# Designing a minibinder for a GAD-like domain-containing protein

The target is a GAD-like domain-containing protein from Roseobacteraceae.

Target sequence: MSGRSELPGAAEELAALIEARGPLEMRAPVTAAEITLHEGRVAPILLDLWEDHGVGDLADGGLRLCVPGELRSAVDKLFSGDPDFSLPEERRVDVHAFAHTAFGNLFLWSERHWLIYVDVVQGLVEAPFLHRPESRRQPDRVALDWGLAAEGPLLDMVDSGGQPMLERAQEAFDPLPRMVIYAPGAAASAEPIPDFEDLYAAHYPEWLEERAASKVWYLSDMATRRFNIREIGAAA

Starting binder: MDPKEVKVIADQIINRIKFHSKMLGEDIDDVFDDPEVKVELSEDGKQYILTLTNPKTGETEKIYIMNNGYIAEIFKYLEENLQ

Predicted structure:
Amino acid sequence: MSGRSELPGAAEELAALIEARGPLEMRAPVTAAEITLHEGRVAPILLDLWEDHGVGDLADGGLRLCVPGELRSAVDKLFSGDPDFSLPEERRVDVHAFAHTAFGNLFLWSERHWLIYVDVVQGLVEAPFLHRPESRRQPDRVALDWGLAAEGPLLDMVDSGGQPMLERAQEAFDPLPRMVIYAPGAAASAEPIPDFEDLYAAHYPEWLEERAASKVWYLSDMATRRFNIREIGAAA
Amino acid sequence: MDPKEVKVIADQIINRIKFHSKMLGEDIDDVFDDPEVKVELSEDGKQYILTLTNPKTGETEKIYIMNNGYIAEIFKYLEENLQ
Repeated sequence: MSGRSELPGAAEELAALIEARGPLEMRAPVTAAEITLHEGRVAPILLDLWEDHGVGDLADGGLRLCVPGELRSAVDKLFSGDPDFSLPEERRVDVHAFAHTAFGNLFLWSERHWLIYVDVVQGLVEAPFLHRPESRRQPDRVALDWGLAAEGPLLDMVDSGGQPMLERAQEAFDPLPRMVIYAPGAAASAEPIPDFEDLYAAHYPEWLEERAASKVWYLSDMATRRFNIREIGAAA
Repeated sequence: MDPKEVKVIADQIINRIKFHSKMLGEDIDDVFDDPEVKVELSEDGKQYILTLTNPKTGETEKIYIMNNGYIAEIFKYLEENLQ
């Protein structure tokens, strides 16, 4: 076990989480180069995950663990130039994807603001610790509880009738290869909520990169109940 | 506004607020448990306001959505097409 996390019992807790929510389906190893590149840039428990277990599917395919390199170009495009999510003087985005849902919503780690969630249909970027920095106490606790242990409606998507789609999609489609999602159709259509019949299997990195370029993304502050408080991207 | 589509959108928003509140260790007001939902544009036109009402007590909570982005486009579409 790599032991980078300072959280007591972290290795045992991580192994127990994987046993309870897995096994990691379609498990893939993570290169030492990828791990080294992200030292000091993500919660230490994520490095331990990559080294000791790799990546793969949890929650019966509802949560698909990945490494930042697999989505680098799309994430860079989404956050390019943003004062909270990039370091313009270093010409890099300091936010790193570590998981996505079967429908392409993102879990990311910000070097400065910790857990970030992106809703790709609604174009929302949610950053609870940006708005409540005093709540940042232990990064591995956050990554475990609110990233790797994520469950329920956050991992699913509902159709226009309010019906969950994950289990239905899994019955209707062949098993998804790594980096493939149930894409919810054209987000800019006149339809307000995706229908099940519009789902298709899409290769996620290219799908996300295209949307990062064509869609306007907004920051929201859930603590004040305010959505779309500013655009993501370079300040004017 | 089609109450069914409004409710689906509101439930997604509520789920996100609940997720954030739990993560931050904050209590969830019971108005977020299956509320009645009203959507209206603010007087200055700059934001949509969702008023959630607890049907048992009449107590309310408000959610503010700037008149931009995907959610605002949905509400505008629903207003224009529901006559």

All structures and outcomes here are computed predictions, and none comes from an experiment.

## The first helix and third strand

What do M23L and E61K do to the starting binder, whose Met23 rests against the target's Leu115, Pro128, Phe129 and Trp146, and whose Glu61 forms a salt bridge with target Arg225?

Predicted binding is much weaker. Leu23 no longer reaches Leu115, and Lys61 puts a positive charge beside Arg225. Turning attraction into repulsion probably hurts, though the shorter leucine may share the blame.

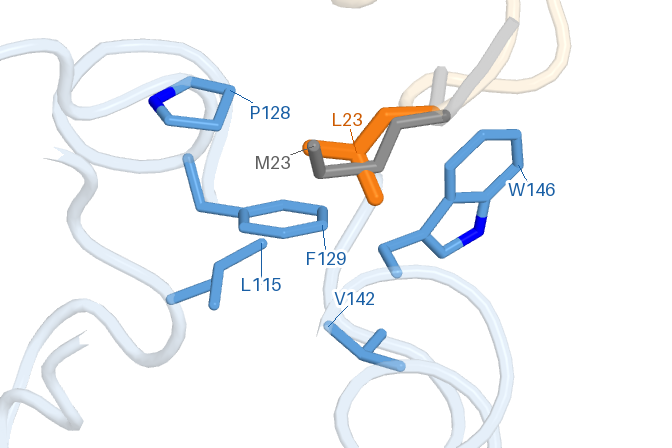
M23L beside target Leu115, Pro128, Phe129 and Trp146, with the old side chain gray, the new one orange and target residues blue. Each close-up shows one of several predicted models, with close polar atoms joined by dashes; a bond that most other predictions lack is treated as absent in the text.

How does K22Y with I63E fare, when Lys22 in the first helix touches target Trp146 and Ile63 in the third strand lies against target Arg225 and Phe227?

The modelled interface deteriorates sharply, and the binder cannot be placed reliably. A charged glutamate may be a poor neighbor for the Phe227 ring, but neither mutation is tested alone.

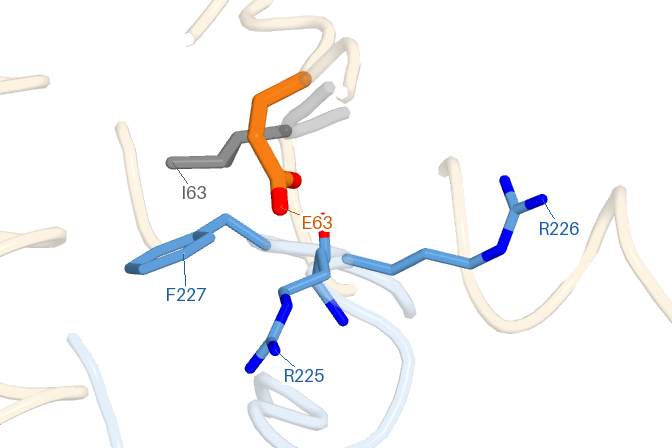
I63E, laid onto the earlier design's pose, with target Arg225, Arg226 and Phe227.

## The strand pairing and the residues beyond it

What follows from P3E and N68R? Pro3 has no steady target contact, while Asn68, in the loop after the third strand, touches target Tyr218 and hydrogen-bonds to Asn228.

This candidate is expected to be a stronger binder and becomes the current lead. Arg68 keeps Tyr218, lies along Asn228 and hydrogen-bonds to the target backbone at Asn228 and Ile229. Its longer reach is the likelier explanation, since Glu3 stays off the target, although an indirect contribution is possible.

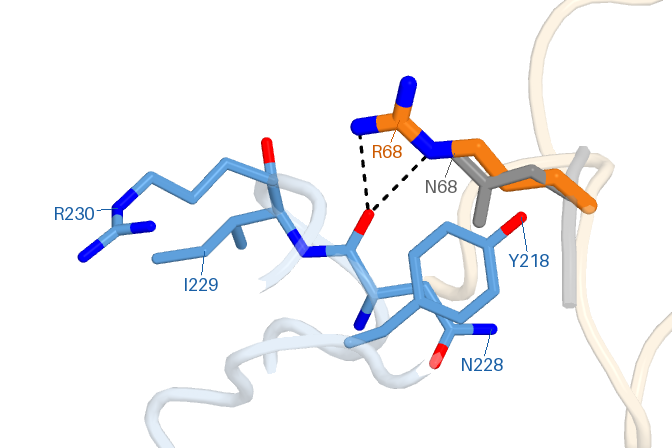
N68R with target Tyr218, Asn228, Ile229 and Arg230.

What does Y64N do, given that the binder's Tyr64 pairs through its backbone with target Arg225 and Phe227 and rests against Arg226?

The result is a predicted loss. Asn64 preserves the backbone hydrogen bonds but loses the Arg226 contact, suggesting that the side chain adds something to the strand pairing.

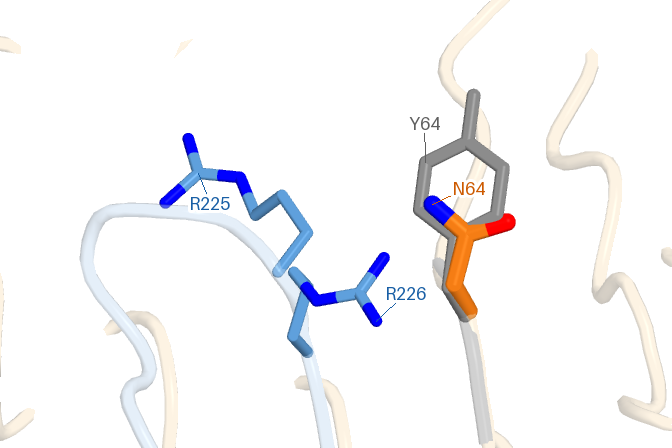
Y64N beside target Arg225 and Arg226.

And if Y64Q replaces that same tyrosine, while R68Y replaces the arginine that meets target Tyr218, Asn228 and Ile229?

Predicted binding is far weaker. Gln64 keeps both the pairing and the Arg226 contact, whereas Tyr68 loses the Ile229 hydrogen bond and the packing along Asn228. This points toward position 68, though glutamine may also be a poor substitute for an aromatic ring.

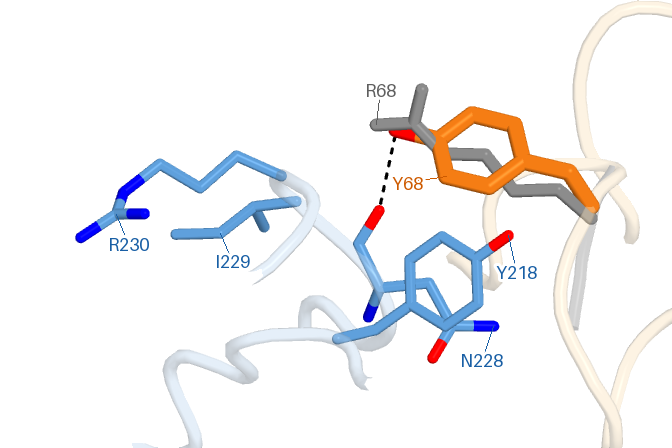
R68Y with target Tyr218, Asn228, Ile229 and Arg230.

What comes of Y64E and Y70E, which replace the tyrosine beside target Arg226 and another, in the second helix, beside target Val121 and Gln122?

A large predicted loss follows. Glu64 keeps the backbone pairing but leaves Arg226, despite their opposite charges, and Glu70 makes no steady contact. Glutamate presumably cannot supply the broad packing surface of these rings.

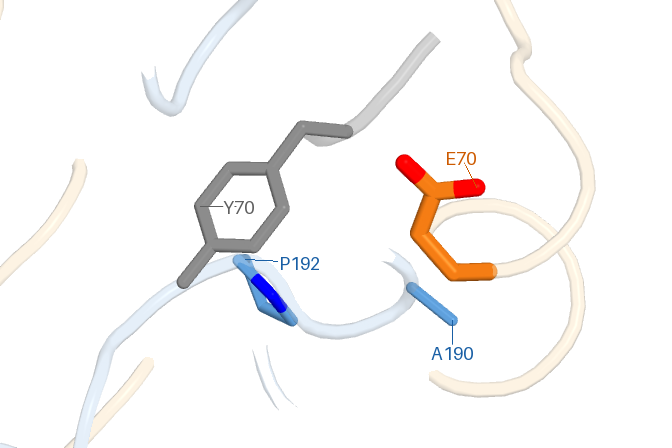
Y70E, with the old binder laid onto the new pose, near target Ala190 and Pro192.

## Around the target's Arg225 and Asn228

How do S21A and F32Y play out, when Ser21 in the first helix only grazes target Arg225 and Phe32, in a loop, leans against it?

The modelled interface improves, and both mutations join the current lead. Tyr32 hydrogen-bonds to Arg225, plausibly through its added hydroxyl. Ala21 has no steady target contact, but alanine favors helices, so either change could contribute.

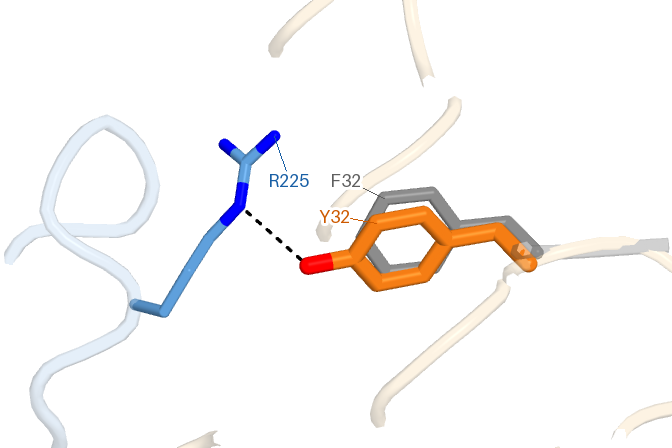
F32Y beside target Arg225.

What happens with I13L, at a first-helix residue touching target Phe227, and R68N, at the arginine reaching target Asn228 and Ile229?

The candidate is expected to be a much weaker binder. Leu13 still meets Phe227, while Asn68 gives up the Ile229 hydrogen bond and the packing along Asn228. That fits a preference for arginine, although leucine's different branching may also matter.

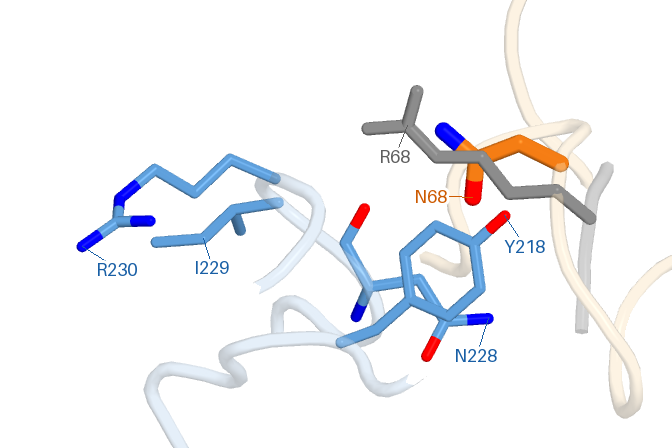
R68N with target Tyr218, Asn228, Ile229 and Arg230.

What is the effect of shortening two binder loop residues with E26D and I28V? Glu26 forms a salt bridge with target Arg225, which Ile28 only brushes.

Predicted binding is weaker. Asp26 pairs with target Arg132 instead, and Val28 has no steady contact. The new salt bridge may not make up for the reduced engagement of Arg225.

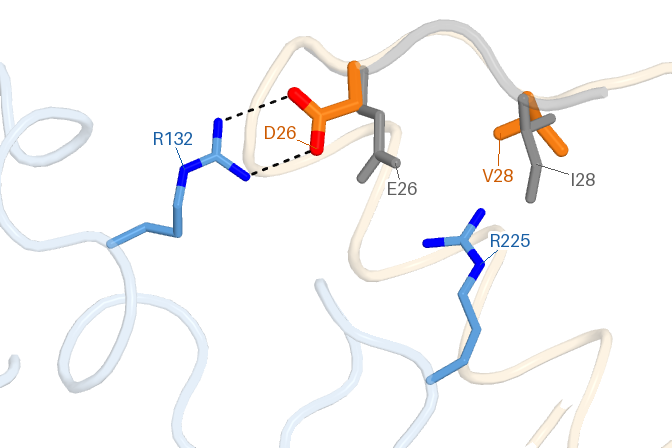
E26D and I28V with target Arg132 and Arg225.

## Along the first helix

Where do Q12W and N15H lead, given that the binder's Gln12 hydrogen-bonds to target Gln122 and touches Val158, while Asn15 just skims target Pro153?

Predicted binding is about the same, so the current lead stays. Trp12 lies against target Asp119, Gln122 and Leu124, and His15 settles against Pro153. The added packing may simply offset the lost hydrogen bond.

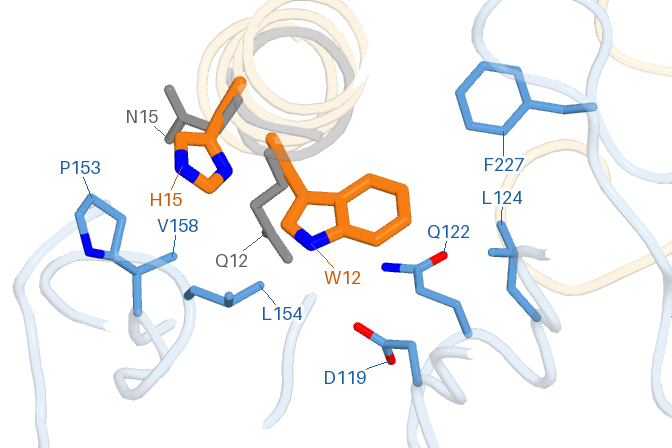
Q12W and N15H with target residues including Asp119, Gln122, Leu124 and Pro153.

What does M23I do alone, where the binder's methionine spans target Leu115, Pro128, Phe129 and Trp146?

The modelled interface deteriorates. Like leucine earlier, isoleucine keeps the proline and aromatic contacts but falls short of Leu115. This hydrophobic patch seems to suit a long, flexible side chain better than a branched one.

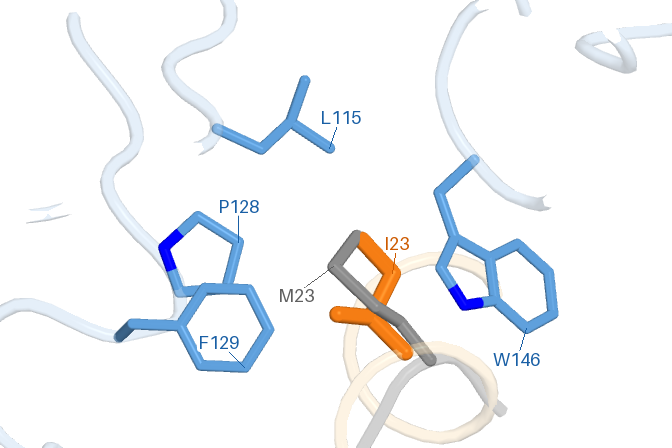
M23I with target Leu115, Pro128, Phe129 and Trp146.

How does R16K compare, when the binder's Arg16 forms salt bridges with target Asp119 and Glu126 and touches Met222?

It brings a predicted gain and is carried into the current lead. Lys16 retains these interactions and adds target Leu124, while the binder's Ile17 and Phe19 pick up target Met222 and Tyr117, respectively. The slimmer lysine may let the helix sit more snugly while still satisfying the acids.

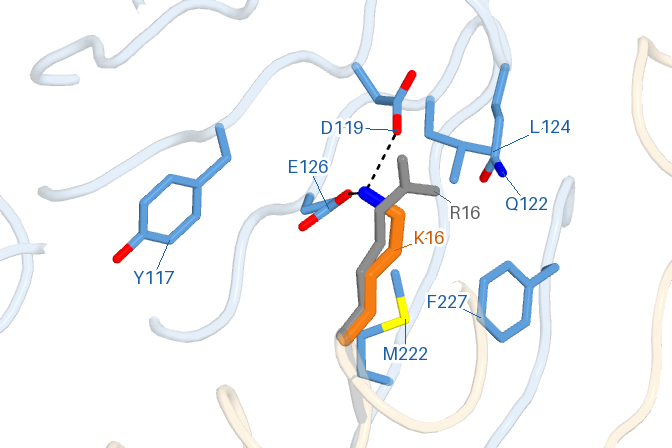
R16K with target residues including Asp119, Leu124, Glu126 and Met222.

## The turn into the second helix

What if R68N is combined with Y70E? The binder's Arg68 meets target Tyr218, Asn228 and Ile229, and Tyr70 touches target Val121 and Gln122 while hydrogen-bonding to the Pro192 backbone.

This candidate is expected to be a weaker binder. Glu70 finds a salt bridge with target Lys215 but loses Val121 and Pro192, and Asn68 again misses Ile229. The new charge pair apparently cannot cover these losses.

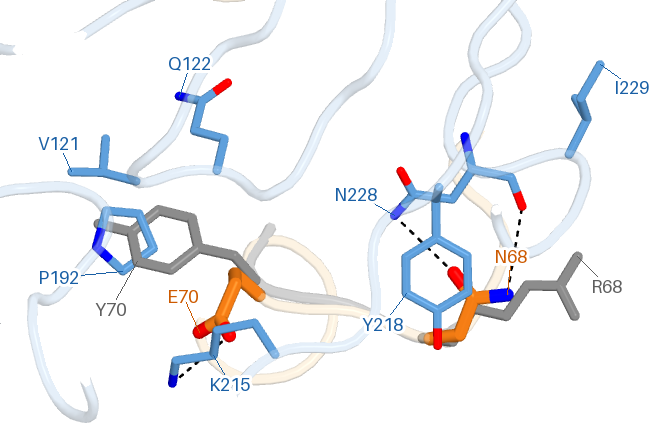
Y70E and R68N with target residues including Val121, Pro192, Lys215, Asn228 and Ile229.

What does G69P do in the binder's loop, where Gly69 has only glancing contact with target Tyr218 and Asn228?

The predicted loss is large. Pro69 makes no steady contact, and elsewhere the binder's Glu26 loses its salt bridge with target Arg225. Local contacts explain little; proline's rigid ring may disallow a backbone shape that glycine permits.

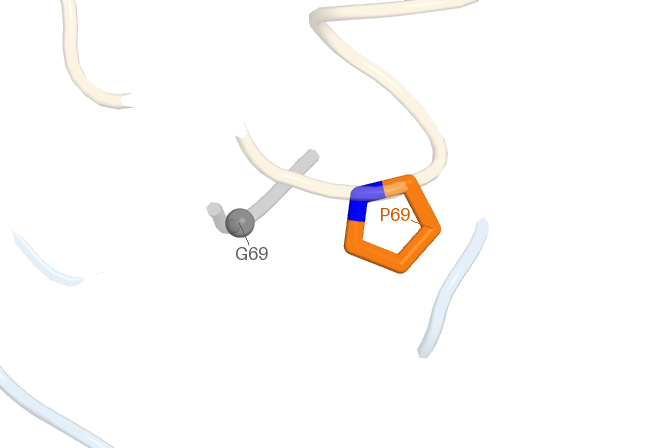
G69P, with the old binder laid onto the new pose and no target residue near enough to draw.

## The first helix and the target's Pro128 and Glu126

How does L24M fare at the end of the first helix, where Leu24 contacts target Pro128, Phe129 and Arg132?

The modelled interface is of much the same quality, and the current lead keeps leucine. Met24 extends to target Ser135, but the binder's His20 loses its hydrogen bond to target Glu126. The changes may cancel out.

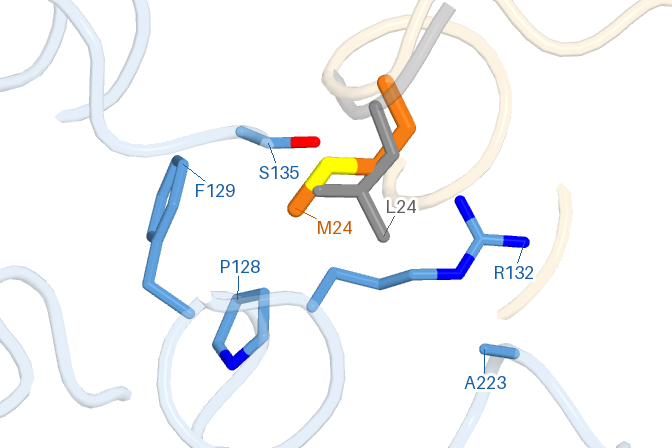
L24M with target Pro128, Phe129, Arg132, Ser135 and Ala223.

What about H20S with A72G? His20 hydrogen-bonds to target Glu126 and rests against Pro128 and Met222, while Ala72, in the second helix, has no steady target contact.

The modelled interface deteriorates greatly. Ser20 keeps the hydrogen bond but loses the packing, and the binder's Lys16 loses its salt bridge with Glu126. Histidine's bulk probably matters, though Gly72, also off the target, could destabilize its helix.

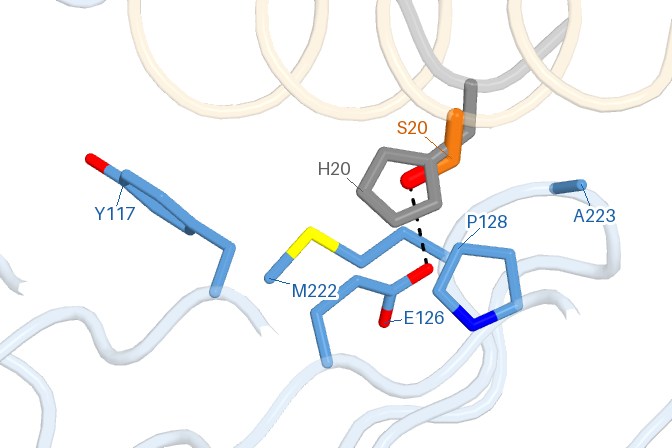
H20S with target Tyr117, Glu126, Pro128, Met222 and Ala223.

What results from V8I and K16R, when the binder's Val8 touches target Gly161, Gly162 and Ile193, and Lys16 sits among target Asp119, Leu124, Glu126 and Met222?

Predicted binding is weaker. Ile8 loses Gly161. Arg16 keeps the salt bridges and adds a hydrogen bond to target Gln122, but loses Leu124, and the contacts that Ile17 and Phe19 gained with lysine disappear. This agrees with the earlier preference for lysine, though Ile8 may contribute.

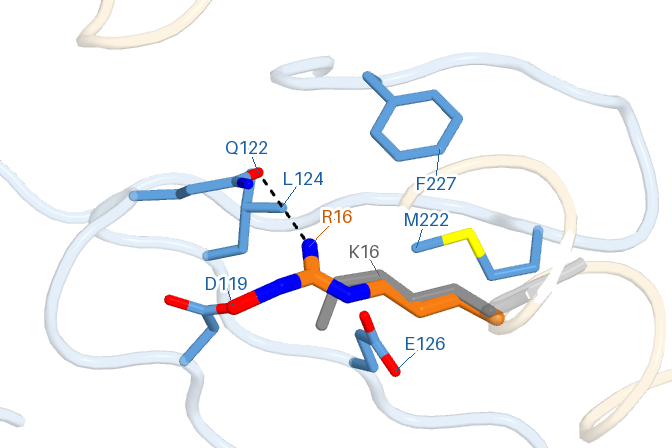
K16R with target residues including Asp119, Gln122, Leu124, Glu126 and Met222.

## What this target wants from a binder

The best design overall carries P3E, R16K, S21A, F32Y and N68R. Its interface is modelled with confidence, and it is expected to be a much stronger binder than the starting design.

Final binder: MDEKEVKVIADQIINKIKFHAKMLGEDIDDVYDDPEVKVELSEDGKQYILTLTNPKTGETEKIYIMNRGYIAEIFKYLEENLQ

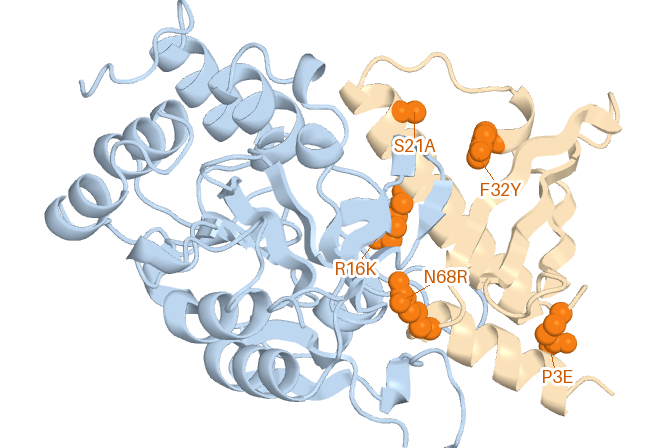
The final complex, with the target pale blue, the binder pale orange and side chains that differ from the start as orange spheres.

Along the binder's first helix, the predictions favor lysine at 16 for the target's Asp119 and Glu126, probably a bulky hydrogen-bonding residue such as histidine at 20, and flexible methionine at 23 against Pro128, Phe129 and Trp146. Position 24 accepts leucine or methionine, and positions 12 and 15 tolerate a joint change to larger rings.

Along the third strand, they favor backbone pairing with target Arg225 and Phe227, with tyrosine at 64 against Arg226 and glycine kept at 69. Candidates with several mutations also point, less firmly, to hydrophobic Ile63 by Phe227, Arg68 reaching the Ile229 backbone, Tyr70 against Val121 and Gln122, and Glu26 and Tyr32 as partners for Arg225.

The models disfavor branched side chains at 23 and proline at 69, and probably also positive charge at 61 and glutamate at 63, 64 or 70. Overall, they favor polar contacts that come with close packing over a hydrogen bond or salt bridge that displaces it.